# Mutating a minibinder against a bacterial DUF2218 protein

The target is a bacterial DUF2218 domain-containing protein.

Target sequence: MTPRTSLARVATASPARYLGQLCKHFAHRIPAAHDAESGWIEFPFGRCDLAADGEVLAMSVAAANDEDLARMEDVIARHLVRFAFREPPEIVWQRGEG

Starting binder: SDEEEAERLFRKLFELIRRLARYLEEGRIEEAMRTVEEIMKYLRKLARLSKKIRRKLSRFERIARKLGPRELAEAMIEFYAEILEVDDDDED

Predicted complex (target, then binder):
Amino acid sequence: MTPRTSLARVATASPARYLGQLCKHFAHRIPAAHDAESGWIEFPFGRCDLAADGEVLAMSVAAANDEDLARMEDVIARHLVRFAFREPPEIVWQRGEG
Amino acid sequence: SDEEEAERLFRKLFELIRRLARYLEEGRIEEAMRTVEEIMKYLRKLARLSKKIRRKLSRFERIARKLGPRELAEAMIEFYAEILEVDDDDED
Repeated sequence: MTPRTSLARVATASPARYLGQLCKHFAHRIPAAHDAESGWIEFPFGRCDLAADGEVLAMSVAAANDEDLARMEDVIARHLVRFAFREPPEIVWQRGEG
Repeated sequence: SDEEEAERLFRKLFELIRRLARYLEEGRIEEAMRTVEEIMKYLRKLARLSKKIRRKLSRFERIARKLGPRELAEAMIEFYAEILEVDDDDED
């Protein structure tokens, strides 16, 4: 079964900072890890991979079905919005060919 | 300690939620309902350690009484995602 995927590329002056915040927040409760410019978070219903490159935070989510993929998109986006409250991000998800 | 107990409870919840999601994907609703019951046991233990989780669980339980089996299982996964959002009042 091929996982469903979605990608958001978020323009921000602080991509590595938000990547670290996202991974650190979740690492207290579920598997997650990061280095300076990449990271991952493993959910029971999907996975998020993150990369910081220039002024872009790339967030790639994957899940077994469309319902869980939407859940992944929503949980990651909500947390980024909360962390970036002073610089509200524009988050547009692009579903993969799946 | 409470931090260590919470960590243990979250590890168990991860496995149970993964199992629940699998049962839903496979249409195995009876197994999903048994898994929801098991998840509730661990959520009640977490609620003893966090007032924010306790309040969220009370609201969830009121809504859950109105849901059919598949709806309840899906709501449980969504509730799990919500408690992962809980602010840093559970900060280690």

All structures and binding effects here are computed rather than measured, and may be mistaken.

1. The A6K, F14Y variant is predicted to keep the affinity of the template, the best design so far. Position 6 makes no lasting contact either way. In binder helix 1, Y14 lies against target I30, P31, E42, F43 and P44 just as F14 does, and adds a hydrogen bond to the E42 backbone. This patch apparently accepts either ring. The starting binder remains the template.

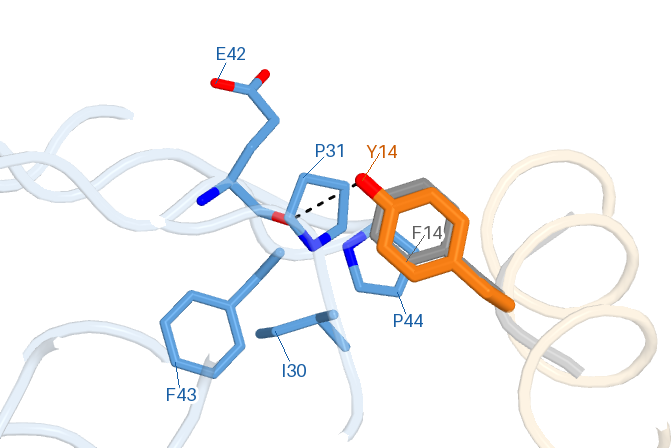
F14Y beside target I30, P31, E42, F43 and P44, with the old side chain gray, the new one orange and target residues blue. Here and below, any dashes link polar atoms that lie close in one sampled model; the description keeps to bonds found in a majority of the models.

2. With I17N, R18Y and Y80L, the prediction is sharply reduced binding, and no reliable pose emerges. In the template, all three positions rest on target P44, and Y80, in helix 4, also covers target F45. Losing a hydrophobic side chain and an aromatic ring here plausibly undoes the packing.

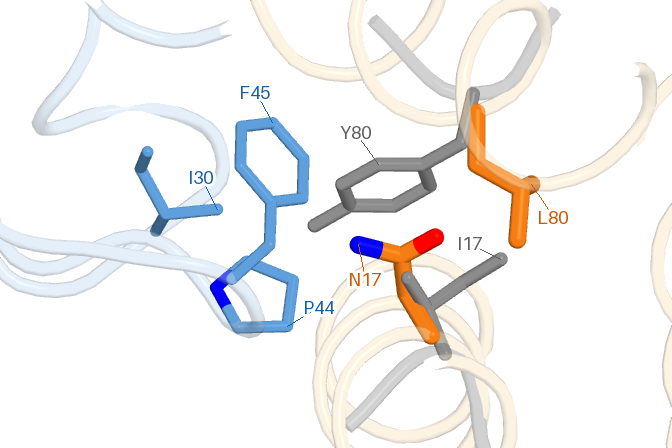
Y80L and I17N, overlaid on the template's pose, with target I30, P44 and F45.

3. Together, F14V, E25D and V86L seem to hurt predicted binding severely, leaving the binder's placement uncertain. Valine may be too small to cover the F14 patch, and aspartate too short to keep E25's hydrogen bond to target N65. Binder V86 only grazes the target to begin with.

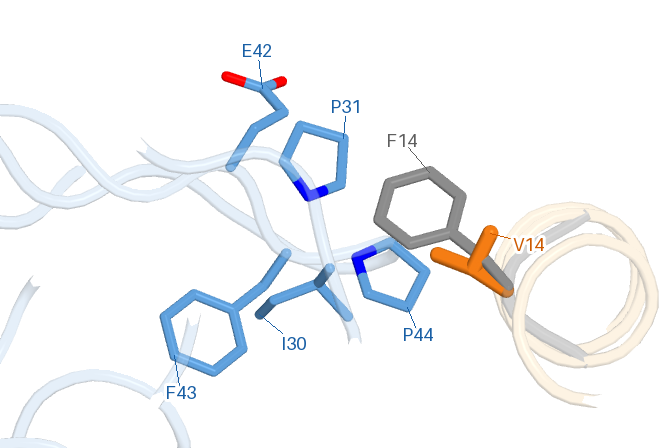
F14V, overlaid on the template's pose, with target I30, P31, E42, F43 and P44.

4. Carrying R18K and E85G, the modelled complex appears less stable than the template's. K18 still rests on target P44. Glycine, however, gives up E85's salt bridge to target R78 and its packing on target H79, and binder F14 slips off target P31 and E42. Removing the side chain at the end of helix 4 may loosen the wider interface.

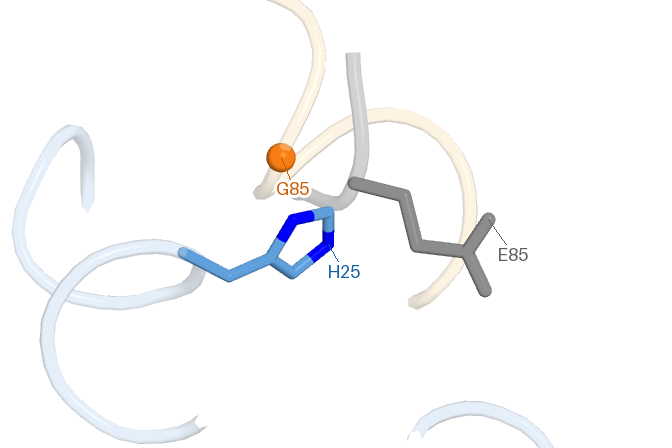
E85G near target H25, with the template overlaid on the new pose.

5. The F14L, E85D variant loses much of its predicted affinity and finds no dependable pose. Leucine is hydrophobic but lacks the flat face that F14 presents around target P31 and P44, while aspartate shortens the reach toward target R78. Either could contribute.

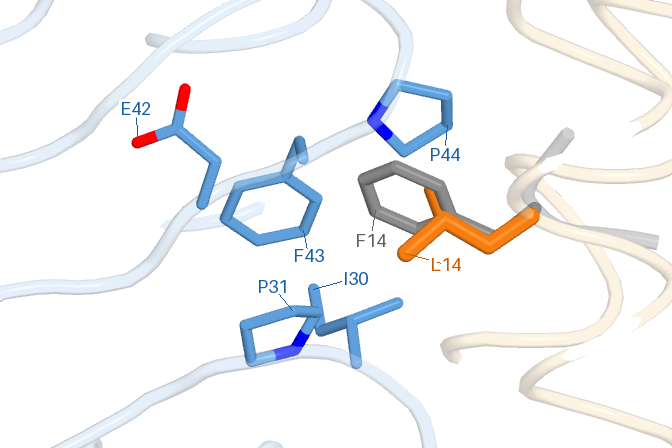
F14L with target I30, P31, E42, F43 and P44.

6. For F10W with E78D, the prediction is enhanced binding. W10, in helix 1, packs on target R29 as F10 does, and D78, in helix 4, keeps the salt bridge to target R71. The larger ring may cover the arginine better, but the unchanged partners do not explain the gain. This design becomes the template.

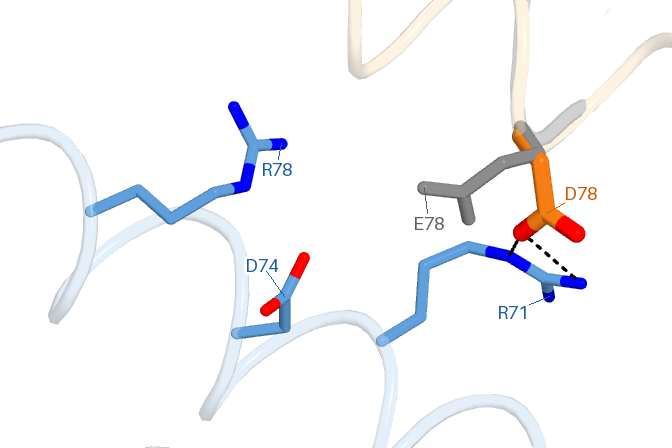
E78D with target R71, D74 and R78.

7. W10L with E85D seems to weaken predicted binding. L10 still touches target R29, although binder I83 loses its backbone hydrogen bond to that residue. D85 retains the salt bridge to target R78 and adds a hydrogen bond to target H79. Its contacts show no obvious defect, so the missing ring at position 10 is a possible cause.

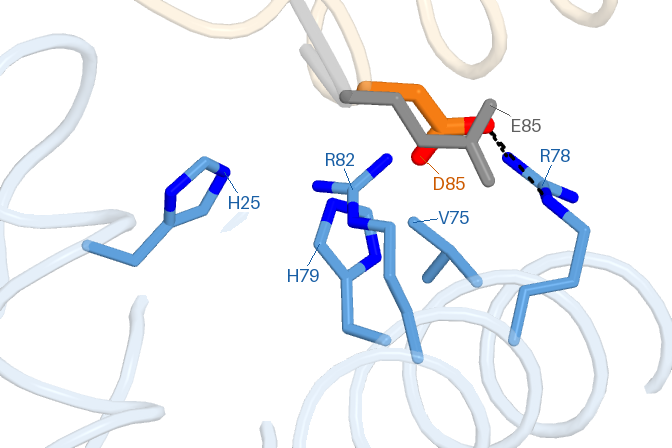
E85D with target H25, V75, R78, H79 and R82.

8. Carrying E85Q and D87H, the complex is predicted to be less stable. Q85 trades the salt bridge with target R78 for a hydrogen bond, and loop residue H87 settles against target R82 and F83. Removing acids beside these arginines may cost attraction that the new contacts do not repay.

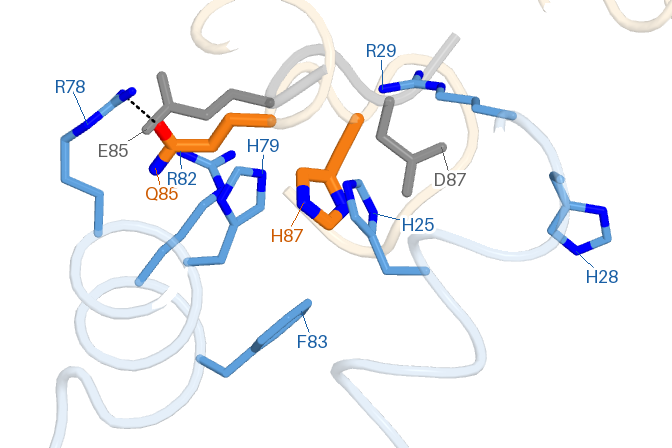
E85Q and D87H with target H25, H28, R29, R78, H79, R82 and F83.

9. The A21E, E25R, D78L variant loses predicted affinity. E21, in helix 1, brings a negative charge close to target D68. R25 forfeits the hydrogen bond to target N65, and L78 cannot form the salt bridge to target R71. Each mutation looks unfavorable, though their shares cannot be separated.

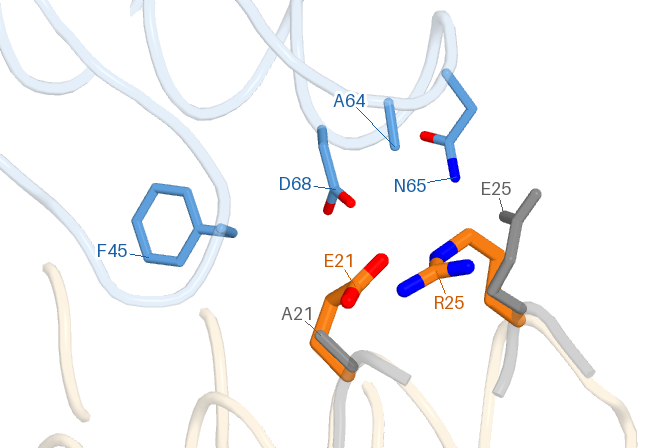
A21E and E25R with target F45, A64, N65 and D68.

10. For E74D, E82Y and E85H, the prediction is reduced binding. In helix 4, D74 gains a salt bridge to target R71 but sits near the like charge of target E67. Y82 finds no steady partner, and H85 holds target H79 while losing target R78 and R82. Repulsion and lost contact probably outweigh the new ion pair.

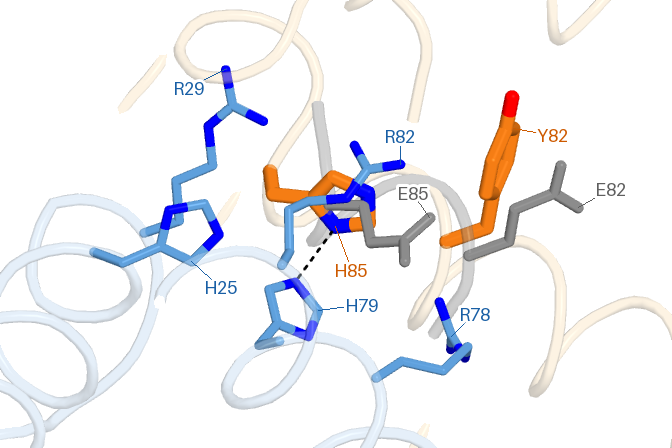
E85H and E82Y with target H25, R29, R78, H79 and R82.

11. W10D, R18V and E85N seem to damage predicted binding badly. D10 forms a salt bridge with target R29, V18 stays on target P44, and N85 hydrogen-bonds to target H79 and R82 but leaves target R78. Binder I83 and L84 lose their backbone bonds to R29, and Y80 comes off target F45. A charge at position 10 may be a poor substitute for a ring that helps seat R29.

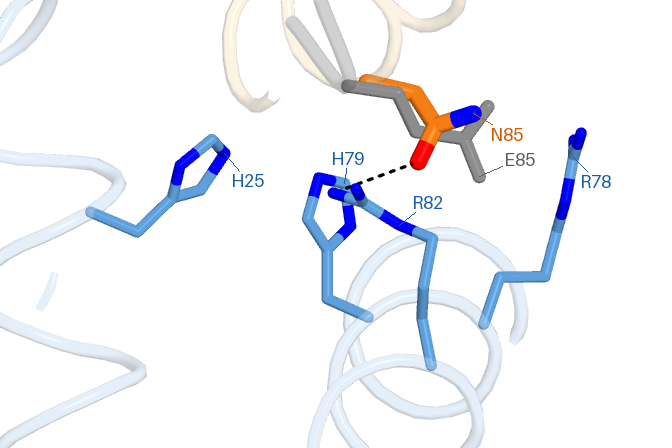
E85N with target H25, R78, H79 and R82.

12. Carrying R18M, E74W and E85S, the modelled complex appears far less stable. M18 keeps target P44, and W74 packs on target R71. S85 hydrogen-bonds to target R78 but no longer packs on target H79. That loss may matter, although the contacts hardly account for so large a drop.

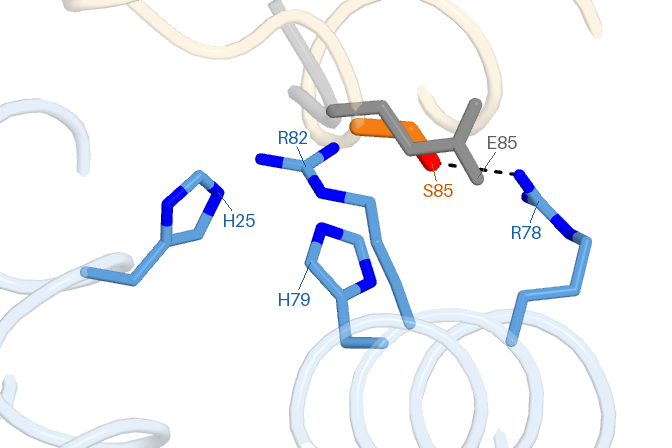
E85S with target H25, R78, H79 and R82.

13. The F14L, E74K, L84A variant suffers a large loss of predicted affinity, with no trustworthy pose. In the template, E74 only brushes target R71, whereas L84, in helix 4, nestles among target F26, R29, I30 and F43. Alanine there and leucine at position 14 probably leave neighboring hydrophobic surfaces underfilled.

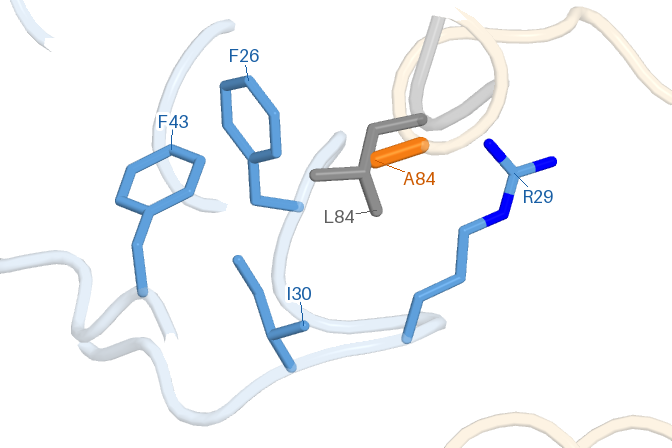
L84A, overlaid on the template's pose, with target F26, R29, I30 and F43.

14. With W10Y and F14V, the prediction is greatly reduced binding, and the binder docks differently. Y10 moves from target R29 to R82, and V14 leaves its patch for target V81 and F85. Every design with a nonaromatic residue at position 14 has fared very poorly, suggesting that the ring anchors the pose.

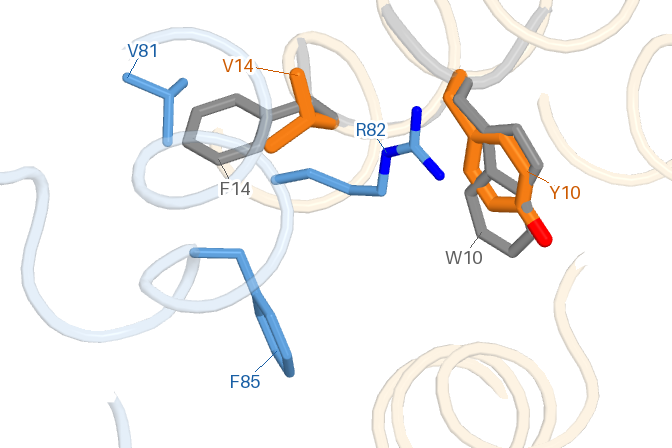
F14V and W10Y with target V81, R82 and F85, the template overlaid on the new pose.

15. E74K, E85L and D88P seem to help predicted binding. K74 forms a salt bridge with target E67, the acid that D74 approached unfavorably. L85 packs on target R78 and H79, while binder E82 takes over the salt bridge to R78. In the tail, P88 rests on target H28 and R29, where D88 made only glancing contact. Position 85 thus need not be acidic, and nonpolar bulk may suit it, though no mutation here is tested alone. This design becomes the template.

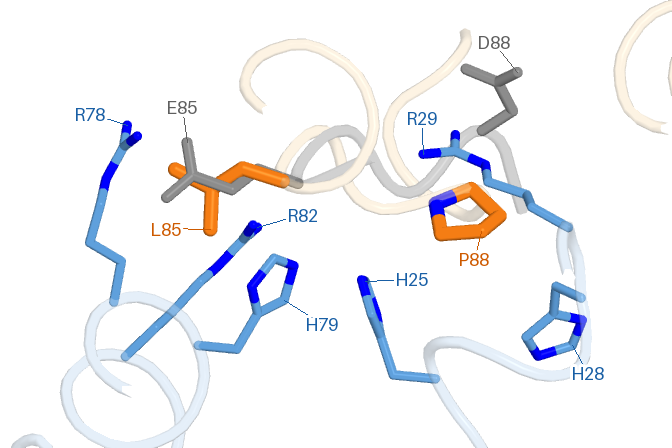
E85L and D88P with target H25, H28, R29, R78, H79 and R82.

16. Carrying D78Q, Y80L and P88E, the complex is predicted to be far less stable, and its pose is unresolved. The mutations remove the charge paired with target R71, the ring on target P44 and F45, and the proline against target H28 and R29. Y80L also appears in design 2, which casts suspicion on it without isolating it.

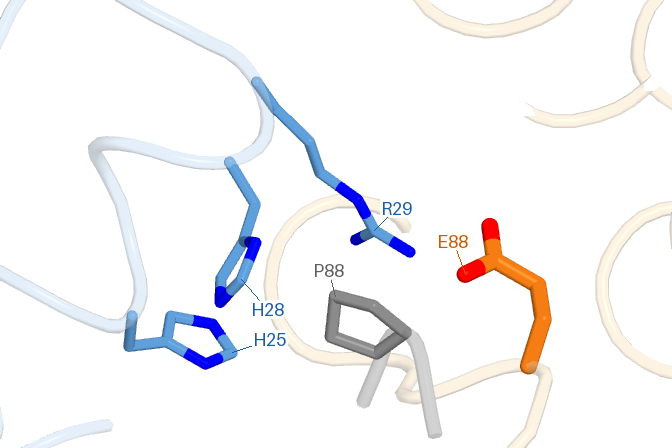
P88E, overlaid on the template's pose, with target H25, H28 and R29.

Design 15 is the best overall. It carries F10W, E74K, E78D, E85L and D88P, and is predicted to bind better than the starting binder, with a confidently modelled interface.

Final binder: SDEEEAERLWRKLFELIRRLARYLEEGRIEEAMRTVEEIMKYLRKLARLSKKIRRKLSRFERIARKLGPRELAKAMIDFYAEILLVDPDDED

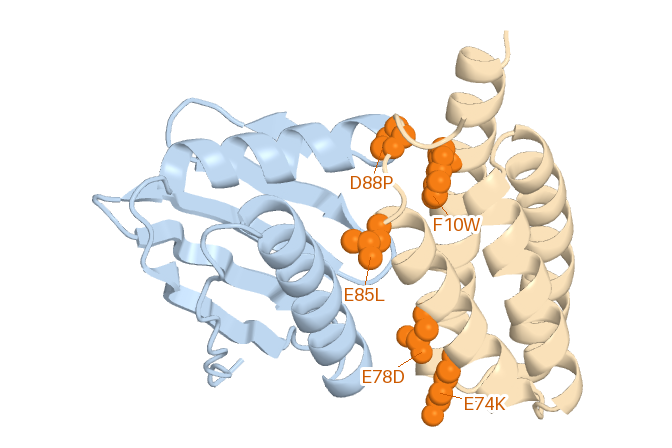
The final complex, with the target pale blue, the binder pale orange and the mutated side chains as orange spheres.

The predictions favor a hydrophobic center. Binder position 14 suits phenylalanine or tyrosine against target I30, P31 and E42 through P44. Binder I17 and Y80 cover target P44, with Y80 extending to F45, and binder L84 packs among target F26, R29 and F43. Target R29 appears to prefer a large ring at binder position 10, along with backbone hydrogen bonds from the end of helix 4.

Around this center, the favored binder has lysine at 74 for target E67, acids at 78 and 82 for target R71 and R78, and glutamate at 25 for target N65. Leucine at 85 lies on target R78 and H79, and proline at 88 on target H28 and R29. These preferences are inferred from combined mutations. The predictions argue against shrinking binder positions 10, 14, 80 or 84, using glycine or a short polar side chain at 85, and placing acids beside target E67 or D68.